Client: The target is an Apea-like HEPN domain-containing protein from bacteria, and the binder is an antibody Fv, a VH paired with a VL. These are the sequences I'm starting from.
Target: MVLVTRYMGAKNIREMMQKDQYIEVFTHTQLGIEKILWDKIVGIFESEKAMLVRKTIEESRGRTDRSNATTGELIKWAHFLGAIDNYEWSDLIDFNKKRNDIIHGHGQWWHFDKKHREALYKGIRFLEKNDF
Starting design: VH: QVQLQQSDAELVKPGASVKISCKASGYIFINYQMHWAKQKPEQGLEWIGYINPYSDITKYNEKFKGKATLTADKSSSTAYMQLNSLTSEDSAVYFCKRVNGNHWGQGTTLTVSS VL: DIQMTQSPASLSVSVGETVTITCRASENILKDLAWYQQKQGKSPQLLVYAATNLADGVPSRFSGSGSGTQYSLKINSLQSEDFGSYYCQHEFSYPYTFGGGTRLEIK

Here is the predicted structure of the unmutated complex.
């Protein structure tokens, strides 16, 4: 059976980073981070409770047209629940802030600098440390 | 509090195999890779490889392929490293270390002696 | 594989002096470098992660710096408890190689 996956693995993301495709790198890295964070959170609980926990987290952030947990909120939940440690939390917060700079820079052309590159790598490292 | 408790020192003969254990507590075992390192007396540290206890994915330093085999038992929160076809070059202290942070086992001394 | 060249291999210094240990990576490791201290008979202990961040409980006399291929650990006002061995390690790509180590001896 051939599985169709919507996720890009860390190896392919590194290749995109070497080609300076930074918007795509941030986007694919963010998707992988969210998948891993949900897996870690859900893995703390029994199957029935895991579904309830996921629903509760998605609803607790407010309304449903923003119905998915934002990455920042998911990082906070994962840290609070002990699904990630302080080192992972610190890296993911920096990644998320720098991603938001790029994605939400509406009306302005963002300057991708050394700090953005370092934060992007922190996200890729998180994927690799979770074998994504 | 994260703790990694390794099995006791081993004295073994050349050609034998040994299985060193690393029992984890104080964290969610399947959420983190377990890494292993070798240190011979008066030599530096060498990275052996890791296991992801959730998926059983392993990666090895090429130097240790065929020498070391990494496994994990989710039910006991224990990682294992088996070393095969032992020679005197395998005499060393072996450490487990959780990915991220400062979480090391206490080390297991292996002595391979005729 | 990325080689880590650590220098010096050994150093004999007096309490109160400032020490700098260096690590050169054979390629850019994007600050994915840790420094460890190891006392005889003990496991390594993390001092610095991501090149510049002090690990929990590490005295402020330790500092890490560098980027690209060149990295340093600096110990200001050396204390008697600082003797031992020091190692750098990158975690940029597999295998996660260590530097050859620096033995720091107190004069």
How does it sit?

Consultant: Every structure and every outcome we discuss is a computer prediction, not a lab measurement. Numbering runs sequentially along each chain; H: and L: mark the binder's residues, and bare names are the target's. In the model, the antibody lies across helices and nearby loops. H:Y32 and H:R98 reach the target's D85, with H:Y32 also bonding E88, while H:Y50 and H:N52 hold D131. On the light chain, L:D32 and L:E91 pair with the basic R125, and L:F92 packs on Y121.

Client: H:V99, in CDR-H3, packs on the target's K129. Is H:V99S something I'd regret ordering, binding-wise?

Consultant: Probably; binding is predicted to get much worse, so the starting design stays the best so far. The model can't place S99 reliably, so its contacts can't be read. A likely reason is that serine is smaller and more polar than valine, and gives up nonpolar bulk beside K129.

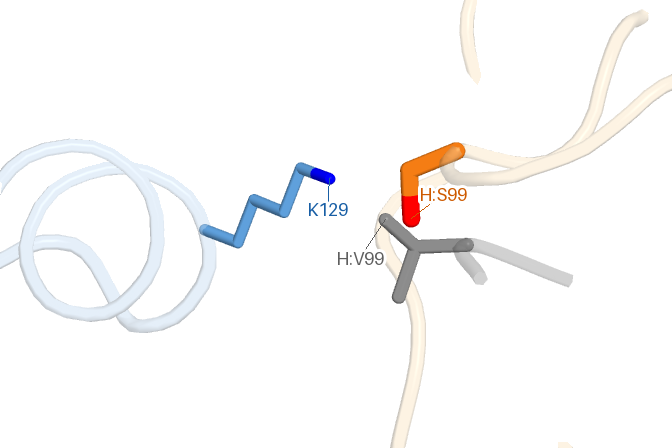
H:V99S beside the target's K129, with the old side chain in gray, the new one in orange and the target residue in blue. Each close-up shows one of several predicted models, with close polar atoms joined by dashes; the text counts only contacts that most of the models share.

Client: L:K31, in CDR-L1, forms a salt bridge with E118 and packs on it, but also sits close to K114, which has the same charge. Verdict on L:K31N?

Consultant: Beneficial, by prediction, and the variant becomes the best design so far. N31 only grazes E118, so an attraction is lost. Removing the positive charge near K114 may more than make up for it.

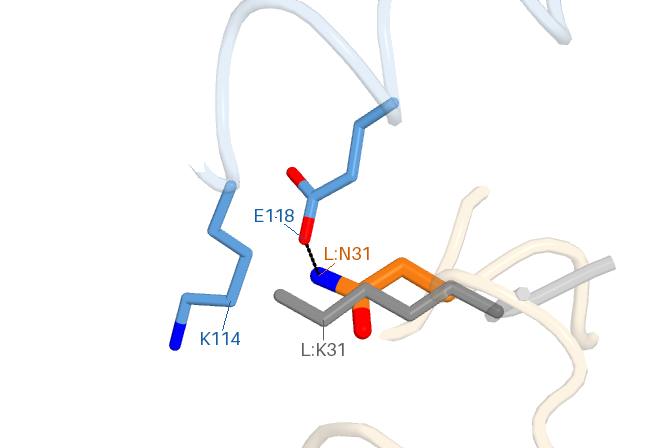
L:K31N near the target's K114 and E118.

Client: With L:N31 kept, I turn to CDR-H2, where H:I57 packs on D131. How's binding affected by H:I57G?

Consultant: Negatively, and by a large margin in the prediction, so the edit is dropped. G57 makes no lasting contact with the target. Elsewhere, L:L30 loses its packing on E118 and L:Y96 its packing on K129. Glycine has no side chain to cover D131, which probably contributes.

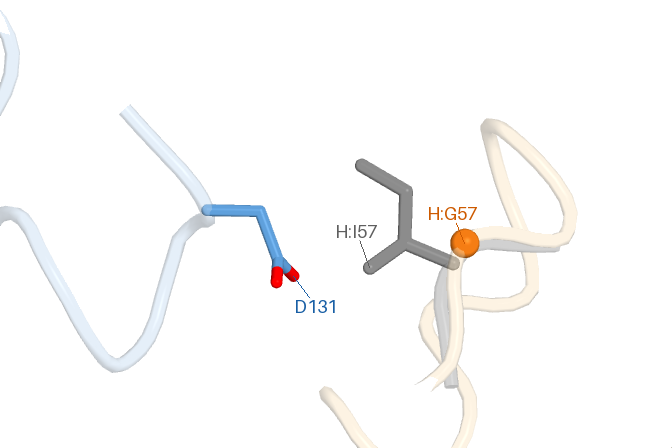
H:I57G near the target's D131.

Client: H:Q33, in CDR-H1, bonds through its side chain to the backbone of E128 and K129, packs on K129 and also hydrogen-bonds D131. Could H:Q33R give the binder a tighter hold on the target?

Consultant: No, a much looser hold is expected, and Q33 stays. The model finds no dependable position for R33. One plausible cost is placing a larger, positively charged side chain beside K129, which is positive too.

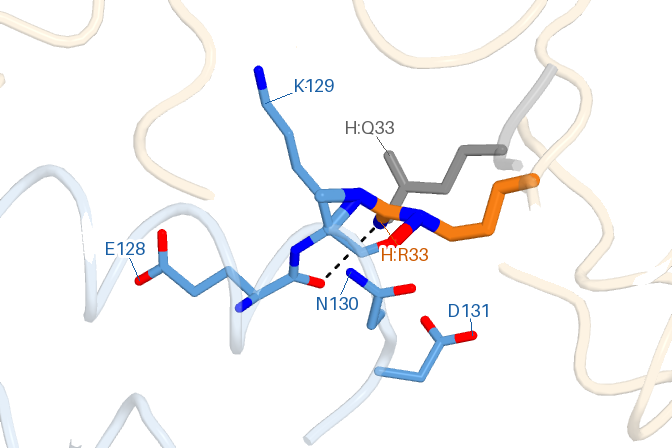
H:Q33R near the target's E128, K129, N130 and D131.

Client: In the best design so far, H:N100 in CDR-H3 hydrogen-bonds D85 and K129. Is H:N100S something I'd regret ordering, binding-wise?

Consultant: No, it's predicted to improve binding, and S100 joins L:N31 in the best design so far. S100 keeps the bond to D85, gives up the one to K129 and packs on E88. H:Y32 now packs on E88 as well, and L:N31 on E118. Perhaps the smaller polar side chain lets the surroundings fit more closely.

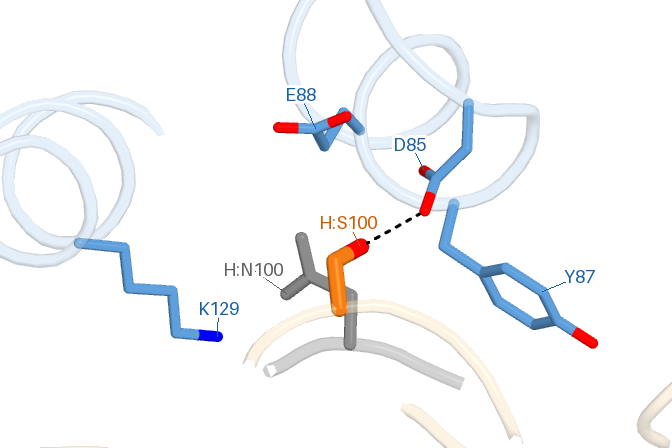
H:N100S near the target's D85, Y87, E88 and K129.

Client: Back to H:I57, still packed on D131. Verdict on H:I57K?

Consultant: Neutral, as predicted, so I57 stays for now. K57 packs on D131 and adds a salt bridge, as opposite charges should, and L:F92 gains a backbone hydrogen bond to Y121. The contacts don't show why these additions bring no overall gain.

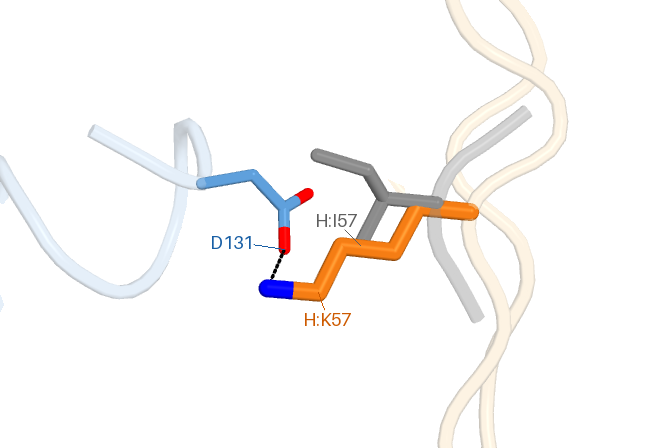
H:I57K near the target's D131.

Client: H:I28, in CDR-H1, packs on I44. How's binding affected by H:I28T?

Consultant: It isn't, really, according to the prediction, and I28 stays. T28 makes only slight contact with G43 and I44, while the side chain of H:N31 picks up a hydrogen bond to the backbone of K40. That new bond may offset the lost nonpolar contact.

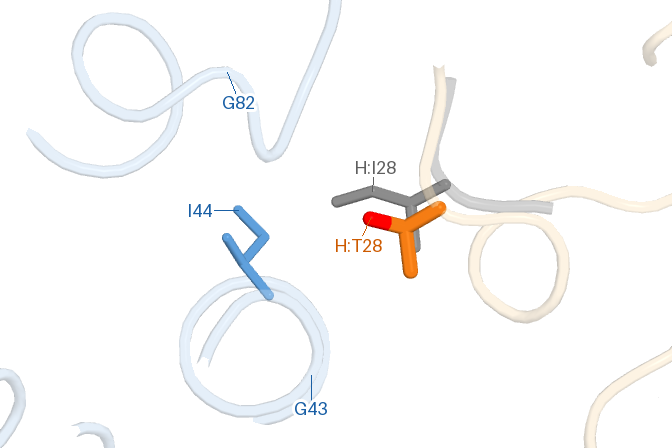
H:I28T near the target's G43, I44 and G82.

Client: Next to it, H:N31 hydrogen-bonds K40 through its own backbone. Could H:N31G give the binder a tighter hold on the target?

Consultant: No, the hold is expected to stay similar, and N31 is kept. G31 makes the same backbone bond to K40. Since that bond doesn't need a side chain, losing asparagine's probably costs little.

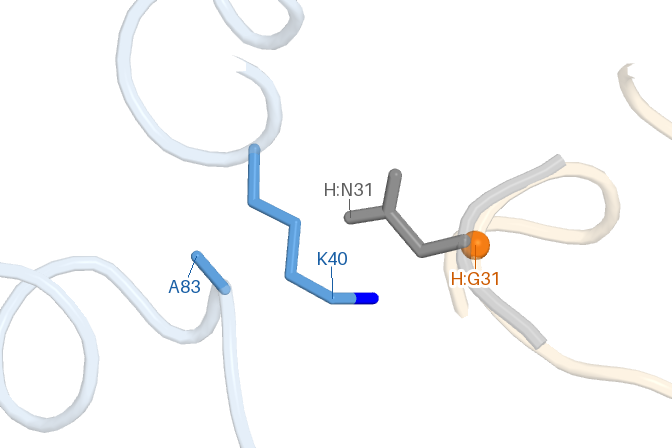
H:N31G near the target's K40 and A83.

Client: Now a pair: H:V99, packed on K129, and L:Y94 in CDR-L3, whose side chain hydrogen-bonds the backbone of E128. Is H:V99Q + L:Y94D something I'd regret ordering, binding-wise?

Consultant: Probably; binding is predicted to get much worse, and neither edit is kept. Q99 still packs on K129, but D94 has no steady contact and L:N31 loses its packing on E118. Placing a negative charge near the acidic E128 may hurt, though the pair can't tell us which edit does the damage.

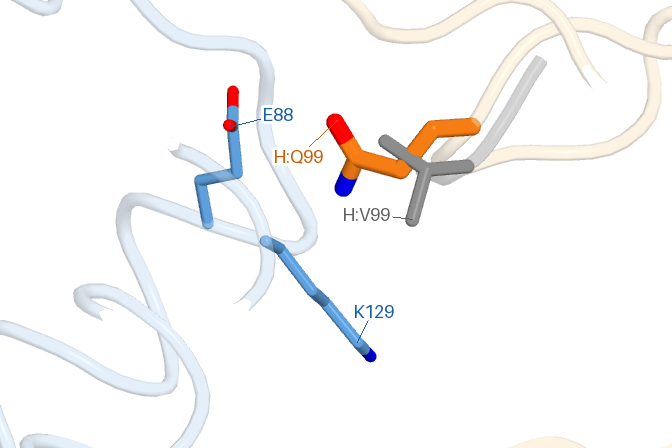
H:V99Q near the target's E88 and K129.

Client: H:N52, in CDR-H2, both hydrogen-bonds D131 and packs on it. Verdict on H:N52T?

Consultant: Detrimental, and strongly so in the prediction; N52 stays. T52 keeps the hydrogen bond but loses the packing. That loss may contribute, but it looks small for so large a drop, so the contacts explain it only in part.

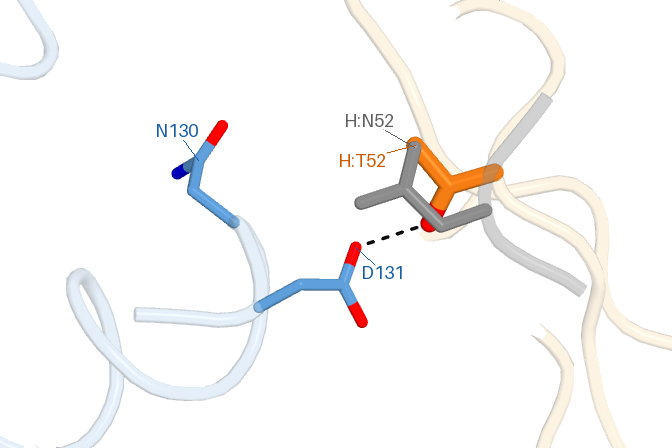
H:N52T near the target's N130 and D131.

Client: Another pair: H:S100, which hydrogen-bonds D85 and packs on E88, and L:Y96 in CDR-L3, which packs on K129. How's binding affected by H:S100T + L:Y96F?

Consultant: It isn't, really, as far as the model can tell, so both residues stay. T100 keeps its contacts and also packs on K129, while F96 merely brushes R125. L:D32 swaps packing on R125 for a hydrogen bond and packing on Y121. L:E91 gains a backbone bond to Y121 but loses its salt bridge with K129. The gains and losses may cancel out.

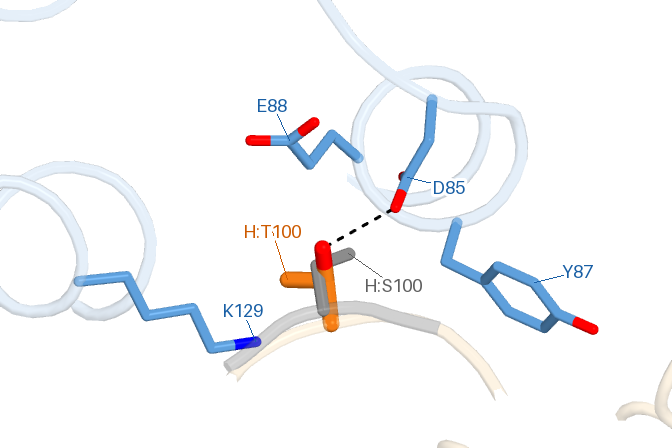
H:S100T near the target's D85, Y87, E88 and K129.

Client: Two heavy-chain positions again: H:N31, with its backbone bond to K40, and H:I57, packed on D131. Could H:N31F + H:I57K give the binder a tighter hold on the target?

Consultant: Yes, a tighter hold is predicted, and both edits enter the best design so far. F31 keeps the backbone bond and packs on K40, I44 and A83. K57 packs on D131 and forms a salt bridge with it, and L:E91 gains a backbone bond to R125. Since I57K alone is neutral in this same background, the large aromatic ring at 31 is the likelier source, but N31F isn't tested alone.

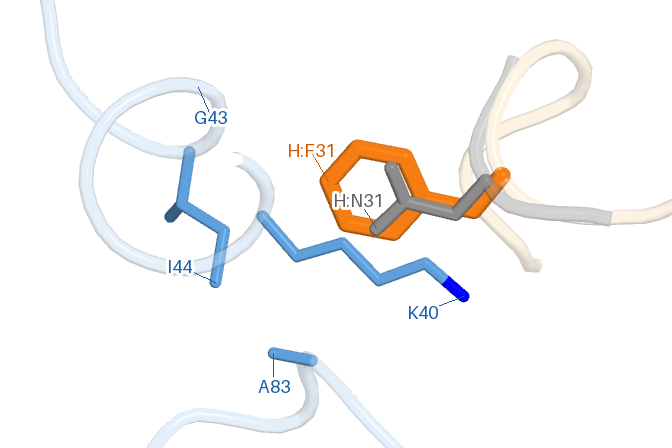
H:N31F near the target's K40, G43, I44 and A83.

Client: H:Y32 hydrogen-bonds the backbone of D85 and also E88, and packs on E88. H:S100 hydrogen-bonds D85 and packs on E88. Is H:Y32L + H:S100L something I'd regret ordering, binding-wise?

Consultant: Probably; binding is predicted to get much worse, and Y32 and S100 stay. Neither leucine gets a trustworthy placement. Leucine's side chain can't hydrogen-bond, so polar links to D85 and E88 are probably lost, but the two edits' effects can't be separated.

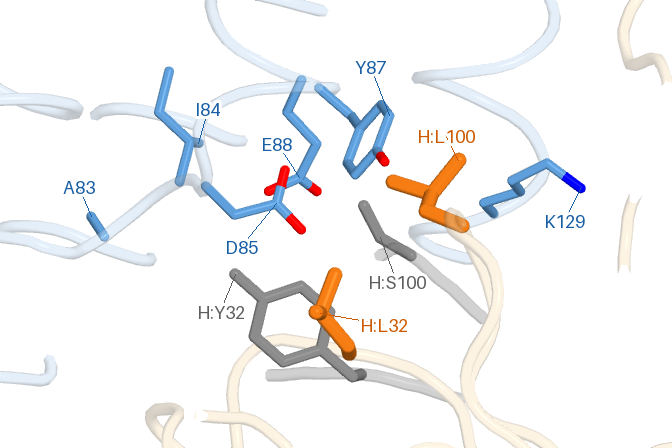
H:Y32L and H:S100L near the target's A83, I84, D85, Y87, E88 and K129.

Client: On the light chain, L:A55 in CDR-L2 just touches Y87. Verdict on L:A55I?

Consultant: Detrimental, by prediction, so A55 stays. I55 does pack on Y87, yet L:D56 loses its backbone bond to Y87 and L:E91 its backbone bond to R125. The bulkier side chain may disturb its surroundings, costing more than its own contact earns.

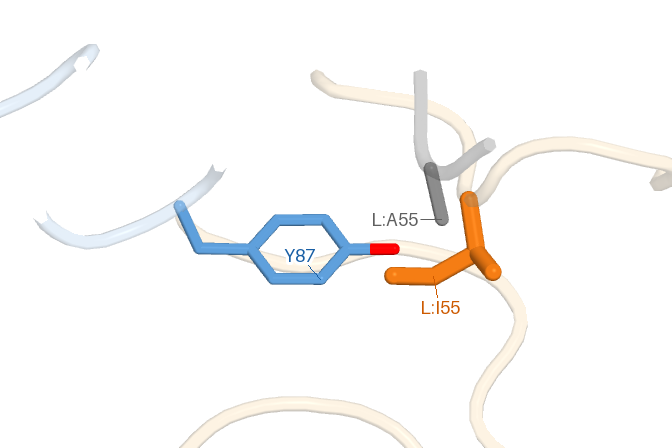
L:A55I near the target's Y87.

Client: One more pair: H:F31, which bonds K40 through its backbone and packs on K40, I44 and A83, and L:S93 in CDR-L3, with no steady contact. How's binding affected by H:F31L + L:S93R?

Consultant: Negatively, the prediction says, and neither edit is kept. L31 keeps the backbone bond and the packing on K40 and A83, but not on I44, which H:I28 now covers. R93 hardly meets R14, and L:Y94 bonds the backbone of E128. Losing the aromatic ring, or bringing an arginine near R14, could be to blame; the pair can't say which.

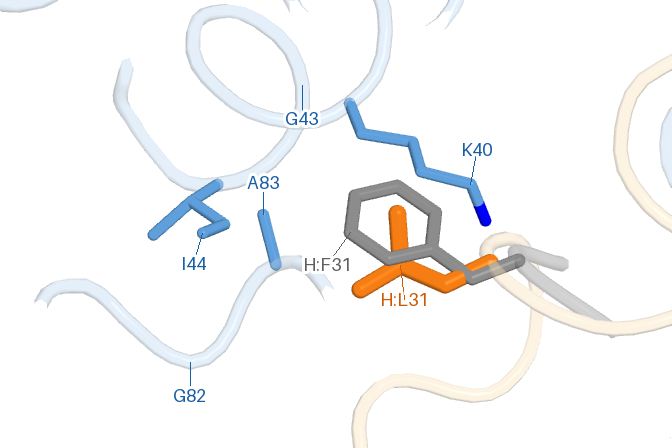
H:F31L near the target's K40, G43, I44, G82 and A83.

Client: So which design comes out on top?

Consultant: The one carrying H:N31F, H:I57K, H:N100S and L:K31N, predicted to bind far better than the starting design.
Final design: VH: QVQLQQSDAELVKPGASVKISCKASGYIFIFYQMHWAKQKPEQGLEWIGYINPYSDKTKYNEKFKGKATLTADKSSSTAYMQLNSLTSEDSAVYFCKRVSGNHWGQGTTLTVSS VL: DIQMTQSPASLSVSVGETVTITCRASENILNDLAWYQQKQGKSPQLLVYAATNLADGVPSRFSGSGSGTQYSLKINSLQSEDFGSYYCQHEFSYPYTFGGGTRLEIK

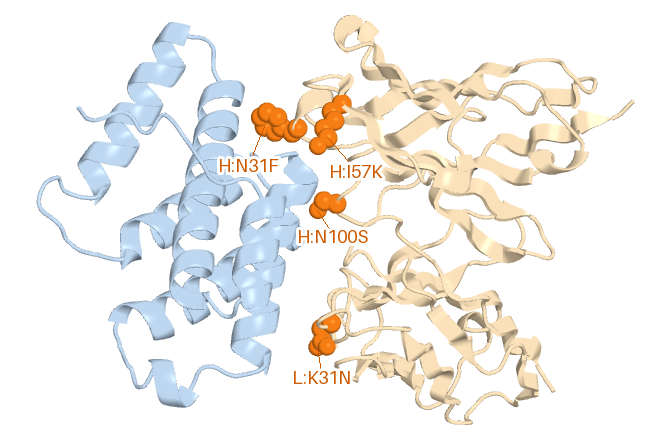
The whole final complex, with the target in pale blue, the binder in pale orange and the side chains that differ from the start as orange spheres.

Client: What does this target want from a binder?

Consultant: The predictions favor polar groups facing the acidic D85 and E88. H:Y32, H:R98 and a small hydroxyl residue at H:100 fill that role: serine does well, threonine holds level alongside L:Y96F, and leucine at both 32 and 100 fails badly.

Around D131, they favor keeping H:Q33 and H:N52, since arginine at 33 and threonine at 52 both cost a lot. H:57 needs a real side chain: isoleucine and lysine score alike, but glycine doesn't hold up. Beside K129, valine at H:99 is the safe choice. Serine is much worse, and glutamine is tested only alongside L:Y94D.

At H:31, a large aromatic looks best over K40, I44 and A83, though its benefit is inferred from paired edits. On the light chain, the acidic L:D32 and L:E91 suit the basic R125 and K129. Near K114, neutral asparagine at L:31 is favored over lysine, and L:55 should stay small.

What to avoid is extra positive charge beside the target's lysines, lost side chains around D131, and greasy replacements where D85 and E88 want polar partners. Whether any of these designs truly binds is still unknown.